The target is a CHAD domain-containing protein with the sequence: MANKKFKIPGLNVNSKYKSAAPFVLREKVRQIYKEIDKFFIDDSTENLHSLRIAFRRFRYVMEVFKECIEPSLFKEIYNQTKKLQDLIGEGRDLDVMEIKIGLLENKLKKKIPDYIYQNISEEKIKIRRFIKTELINFIIDKNINRTFLNK

The starting design is an 80-residue minibinder: SNNGPIPNSLLVEVLTEIRKDVEQHPDDADNRRARREDILYLVARQSPAVRAAAQRVDASKTADEQIAEIRAMEAVTRAD

The two are predicted to dock like this:
Amino acid sequence: MANKKFKIPGLNVNSKYKSAAPFVLREKVRQIYKEIDKFFIDDSTENLHSLRIAFRRFRYVMEVFKECIEPSLFKEIYNQTKKLQDLIGEGRDLDVMEIKIGLLENKLKKKIPDYIYQNISEEKIKIRRFIKTELINFIIDKNINRTFLNK
Amino acid sequence: SNNGPIPNSLLVEVLTEIRKDVEQHPDDADNRRARREDILYLVARQSPAVRAAAQRVDASKTADEQIAEIRAMEAVTRAD
């Protein structure tokens, strides 16, 4: 994650802070939409992780440009995206847990009861459905559209 | 059938590996949270004593607290 994620089109050392904010914030929202599209096509662990990164970067950019956003809108959108990032993280944790348990079975040469795998599988499906529902709410959110996309 | 609790000796081995993972990544708060969640999923059919120990792990605030609570859970599980 070295350097290029901080460099956004339209932003340079000569750009004024307040004039740059709409460009930077809008670009990060577009990046989230791109990752949402990928996730709806293929809800793999890899695409779930990339989606979480996109939300994390958007929230970081919101913090940088906090003074350019109406305070009540900032609070609402920042908290909404934090909840989404955390929810996506729960999905990733289930994916990783399934992998780790498999590796432990191999290492220990001992079988973990099937109900554990069944519980993880059920929760993975449930969390992906919930994430997709919340992502739809993010896409159609009037505050995000008005604030960042001028709709 | 495979509907019973995880055998105590196996659960201790799994908890030991989870504790080692937290020890290897003590400053990674996301990793610590994920390992607490792993433990909560593993105890679904365990005894009340083991489930109570898992709740203390889940309540931990620091890496050191989490590691200490997992060690305590290993002991509770071994004695169960």

The site is largely helical. Its hydrophobic surface includes target L94, M97, I101, L104, L108, I116 and I120, bordered by charged D93, K100, K107 and E123 and by a loop running from K110 to P113. Binder helix 1 lies along target L104 and L108, while helix 2 faces the region around D93 and M97. All structures and outcomes here are computed, and none rests on a binding measurement.

## Trial 1: I6Y and A34Y

Binder loop residue I6 rests against target P113 and I116, while A34 in helix 2 has no stable partner. The double tyrosine variant shows reduced predicted binding. It cannot be placed reliably on the target, and neither edit can be singled out.

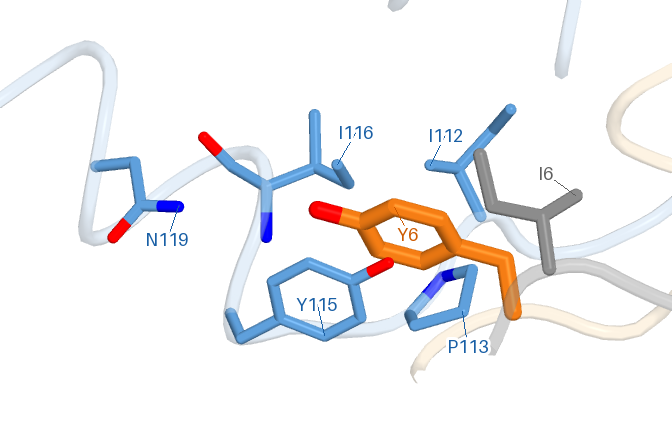
I6Y overlaid on the earlier pose near target P113 and I116, with the old side chain gray, the new one orange and target residues blue. These views use one predicted model apiece and draw its polar contacts as dashes; only those that persist from model to model count as bonds in the text.

## Trial 2: G4M, E37Y and A44L

Binder loop residues G4 and A44 graze target Y115, and E37 in helix 2 lies near target D93. If the binder takes on these edits, its engagement will likely be impaired. No dependable pose emerges; the added bulk may be hard to accommodate.

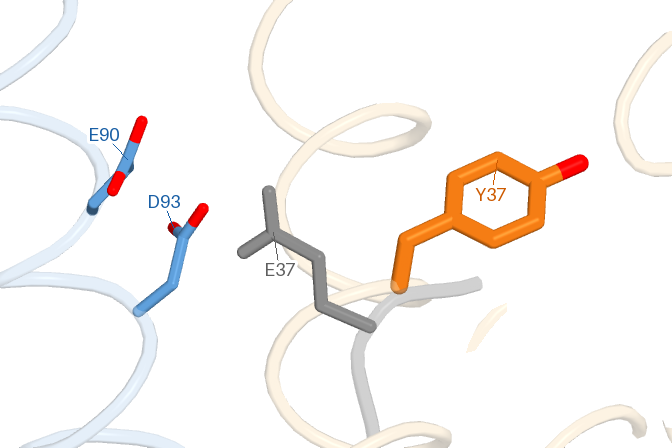
E37Y overlaid on the earlier pose, beside target E90 and D93.

## Trial 3: R35D

Binder R35, in helix 2, lies against the likewise positive target K100. In silico, R35D should lower affinity. Its contacts are unresolved, but another acid beside binder E37 and D38 may be unwelcome near target D93.

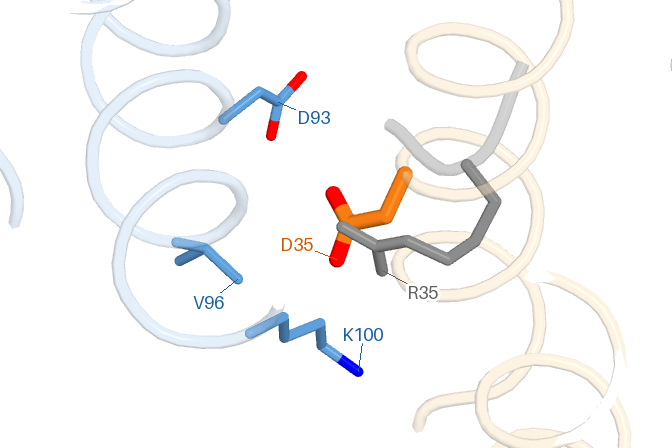
R35D overlaid on the earlier pose, with target D93, V96 and K100.

## Trial 4: A34Y

Binder A34, still without a steady contact, now changes alone. The A34Y variant is predicted to bind more weakly than the running best, which remains the starting design. Its placement is uncertain, so contacts offer no explanation.

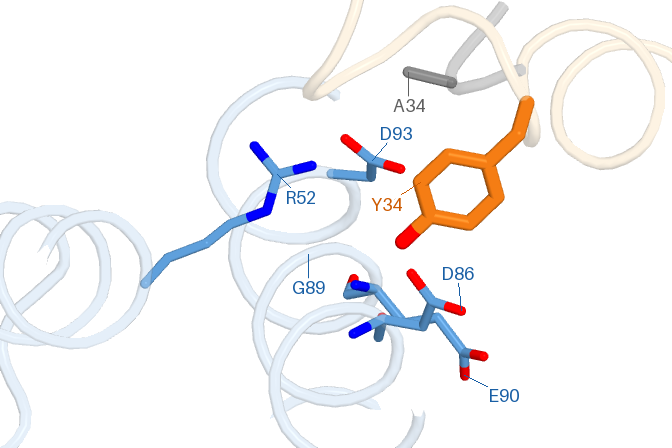
A34Y overlaid on the earlier pose, near target R52, E90 and D93.

## Trial 5: E37K

Binder E37 holds a negative charge close to target D93. As a result of E37K, predicted affinity increases greatly, and the edit is carried forward. K37 finds no steady partner, but binder Y41 gains packing against target N119 and I120. Relief of repulsion probably lets helix 2 settle better.

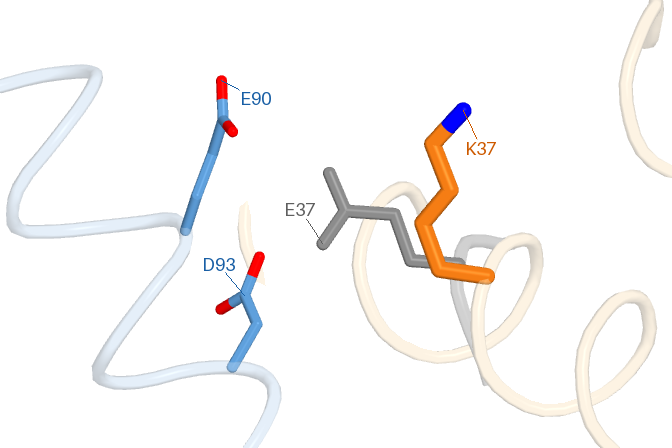
E37K beside target E90 and D93.

## Trial 6: V14M and R45V

Binder V14, in helix 1, brushes target L104, L108 and I112, while loop residue R45 leans on target Y115. The variant shows sharply reduced binding in the model and has no reliable pose. Methionine may crowd the interface, or valine may fall short of Y115.

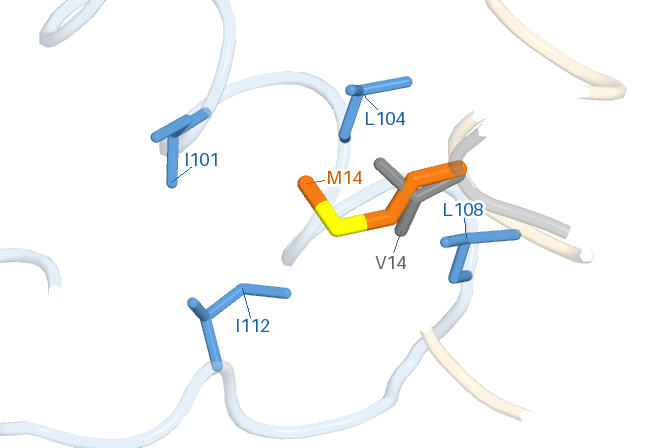
V14M among target I101, L104, L108 and I112.

## Trial 7: G4I

Binder G4 only skims target P113 and Y115. With G4I, engagement will likely be severely impaired. The binding geometry is unresolved, though the loop may need glycine's flexibility or small size.

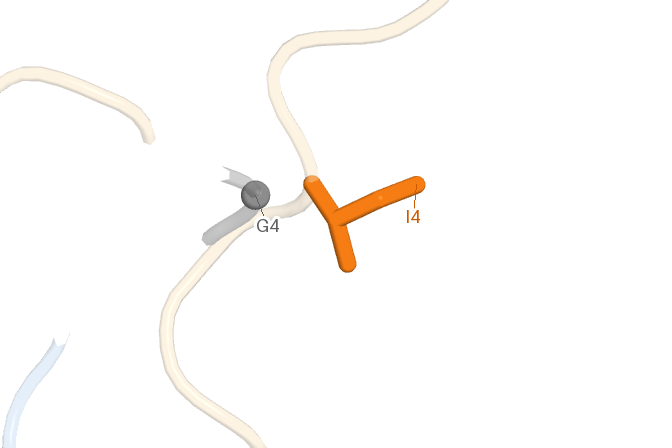
G4I overlaid on the earlier pose, with no target residue near enough to draw.

## Trial 8: A34Y and D38T

In helix 2, binder A34 now touches target D93, and D38 meets target M97. In silico, the pair should raise affinity, and both edits are kept. Y34 reaches target D93, V96 and K100, and T38 meets I101, although binder D21 loses its salt bridge to K100.

Threonine plausibly suits this hydrophobic patch better than charged aspartate. A34Y alone is unfavorable in the starting design, but the background has changed, so the credit cannot be firmly assigned.

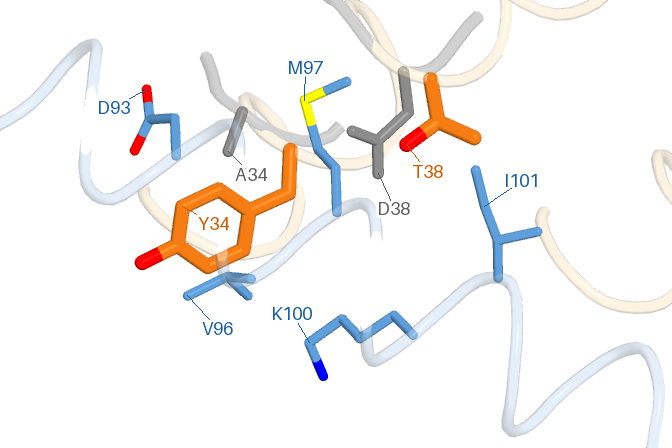
A34Y and D38T with target D93, V96, M97, K100 and I101.

## Trial 9: T38L

Binder T38 sits against target I101. The T38L variant is modelled as a weaker binder than the running best. Leucine touches both M97 and I101, but binder I18 loses contact with target L104. The larger side chain may disturb neighboring packing, although gains elsewhere leave the cause unclear.

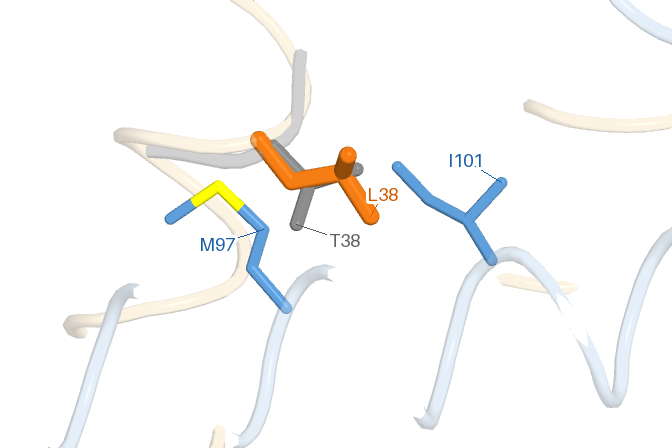
T38L beside target M97 and I101.

## Trial 10: N2S, R35L and T38L

Binder loop residue N2 hydrogen-bonds to target D114, while R35 and T38 touch target K100 and I101, respectively. After these edits, predicted affinity roughly holds, and the running best stands. S2 bonds to D114 backbone to backbone, L35 has no steady partner, and L38 meets M97 and I101. Binder D21 regains its bridge to K100, perhaps offsetting the cost of T38L.

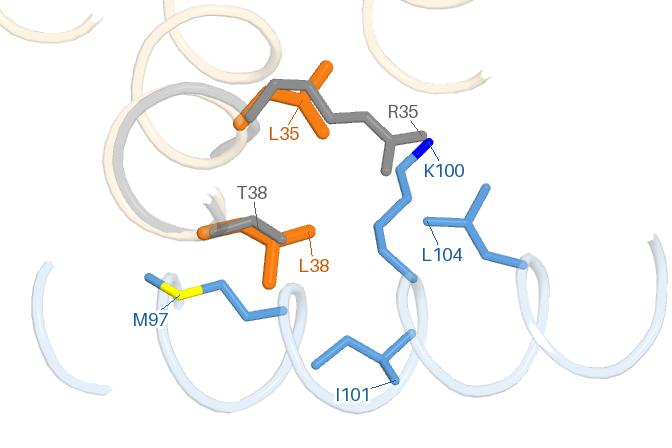
T38L and R35L with target M97, K100, I101 and L104.

## Trial 11: R35L and T38L

Binder R35 and T38, against target K100 and I101, now change without N2S. The variant shows essentially unchanged predicted binding and is not retained. The leucines behave as before, and the D21 bridge again returns. N2S therefore seems to matter little, while comparison with T38L alone suggests that R35L helps, probably by removing repulsion with K100.

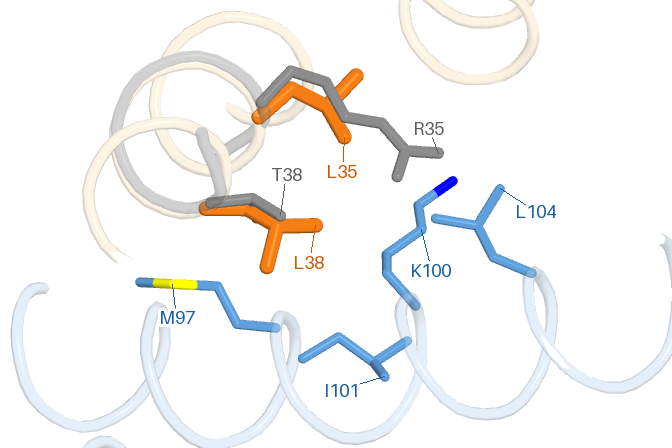
R35L and T38L near target M97, K100 and I101.

## Trial 12: Y34A, R35L and Y41F

Binder Y34 touches target D93, V96 and K100, and R35 also abuts K100. Further along helix 2, Y41 covers target L94, M97, N119 and I120. If the binder takes on all three edits, engagement will likely be enhanced, and this variant becomes the running best.

A34 keeps D93 and V96, L35 rests on K100, and F41 adds target E123 to its neighbors. Binder D21 and N31 make polar contacts with K100, and binder D30 forms a salt bridge with target R52. Reduced repulsion and a more hydrophobic ring may both contribute, but their effects are not separated.

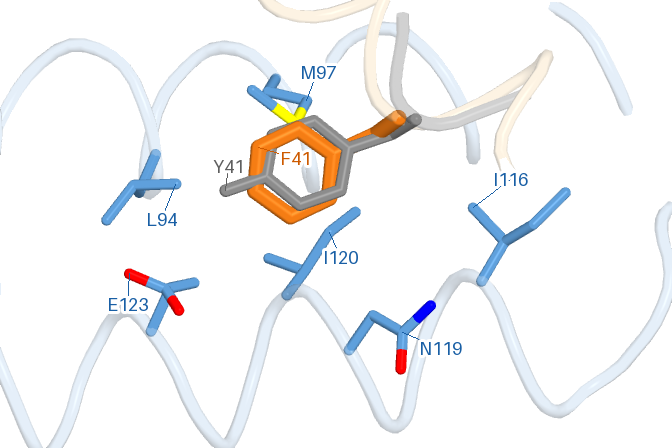
Y41F among target L94, M97, N119, I120 and E123.

## Trial 13: I6H and E17Q

Binder I6 contacts target P113 and I116, while E17 in helix 1 touches target L104 and pairs with K107. In silico, these edits should lower affinity. H6 loses I116, and Q17 trades the salt bridge for a hydrogen bond. Either loss could be responsible.

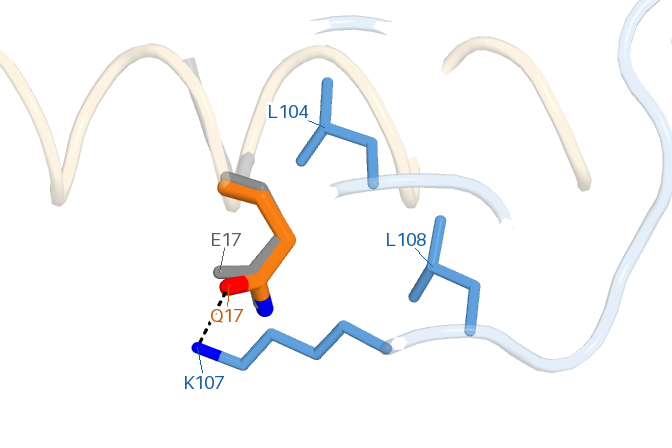
E17Q with target L104, K107 and L108.

## Trial 14: E13F and E17H

In helix 1, binder E13 and E17 form salt bridges with target K110 and K107, respectively. This variant is predicted to be a far weaker binder than the running best. F13 has no stable contact, H17 keeps only packing, and binder L42 leaves target I116. Losing both charge pairs is a likely cause.

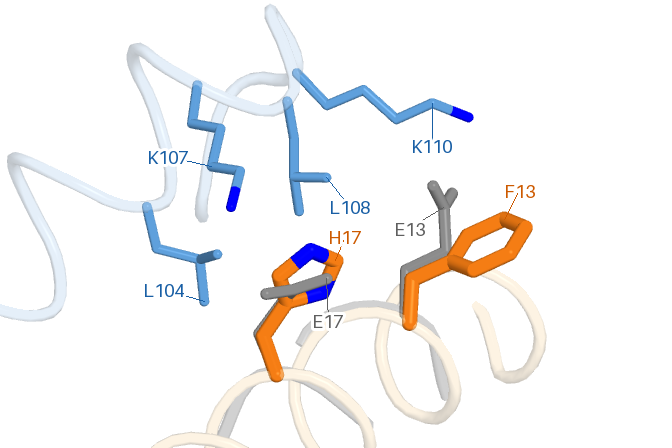
E13F and E17H with target L104, K107, L108 and K110.

## Trial 15: N31S and F41R

Binder N31, in helix 2, hydrogen-bonds to target K100, and F41 occupies the patch around target L94, M97 and I120. With N31S and F41R, computed affinity is about level, and neither is kept. S31 preserves the hydrogen bond. R41 retains M97 and forms a salt bridge with target E123, which may compensate for lost packing.

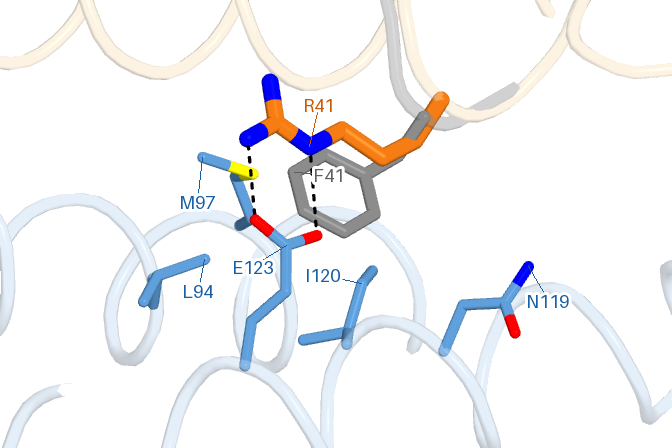
F41R among target L94, M97, I120 and E123.

## Trial 16: A34V and R45K

Binder A34 touches target D93 and V96, and R45 rests on target Y115. The variant shows little change in predicted binding and is set aside. V34 adds target M97, and K45 adds a backbone hydrogen bond with Y115. Loss of the bridge from binder D30 to target R52 may cancel these gains.

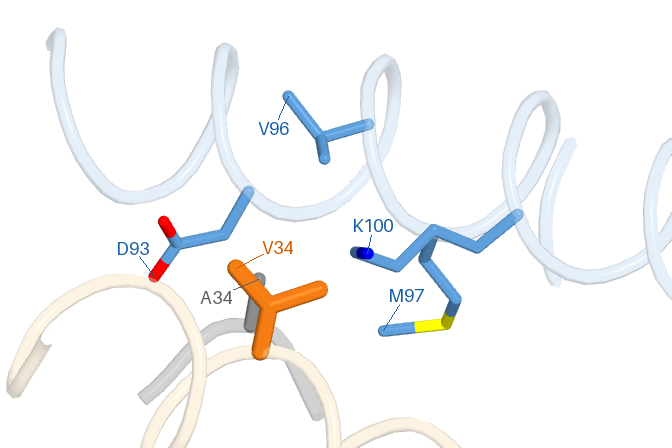
A34V with target D93, V96, M97 and K100.

## The overall best design

The best design comes from trial 12 and carries R35L, E37K, D38T and Y41F. It has a confidently modelled interface and is predicted to bind far better than the start.

Its sequence is: SNNGPIPNSLLVEVLTEIRKDVEQHPDDADNRRALRKTILFLVARQSPAVRAAAQRVDASKTADEQIAEIRAMEAVTRAD

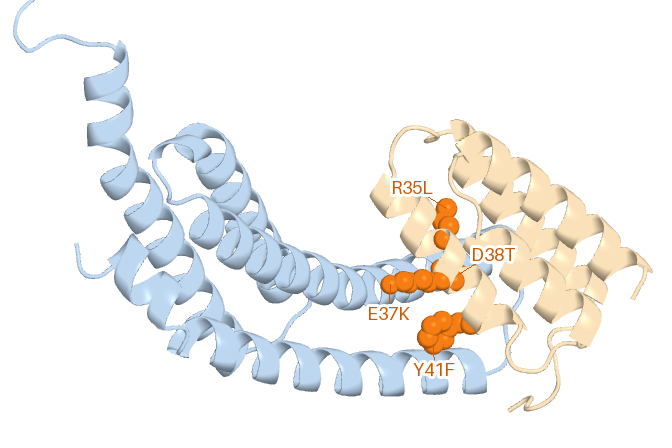
The final complex, with the target pale blue, the binder pale orange and side chains that differ from the start as orange spheres.

On binder helix 2, the predictions favor avoiding like charges across the interface. The clearest case is lysine over glutamate at position 37, near target D93. Leucine appears to suit position 35, beside target K100, whereas aspartate fares poorly. Compact residues serve at 34 and 38, with threonine preferred to leucine at 38. Phenylalanine at 41 covers the target's L94, M97 and I120 patch, though an arginine reaching E123 seems tolerated.

On helix 1, the predictions favor acids at 13, 17 and 21, facing target K110, K107 and K100. They also favor retaining binder G4 and, on the evidence of combined edits only, hydrophobic I6, compact V14 and a long basic residue at 45. Extra bulk is best treated cautiously, since additional contact does not reliably improve predicted binding.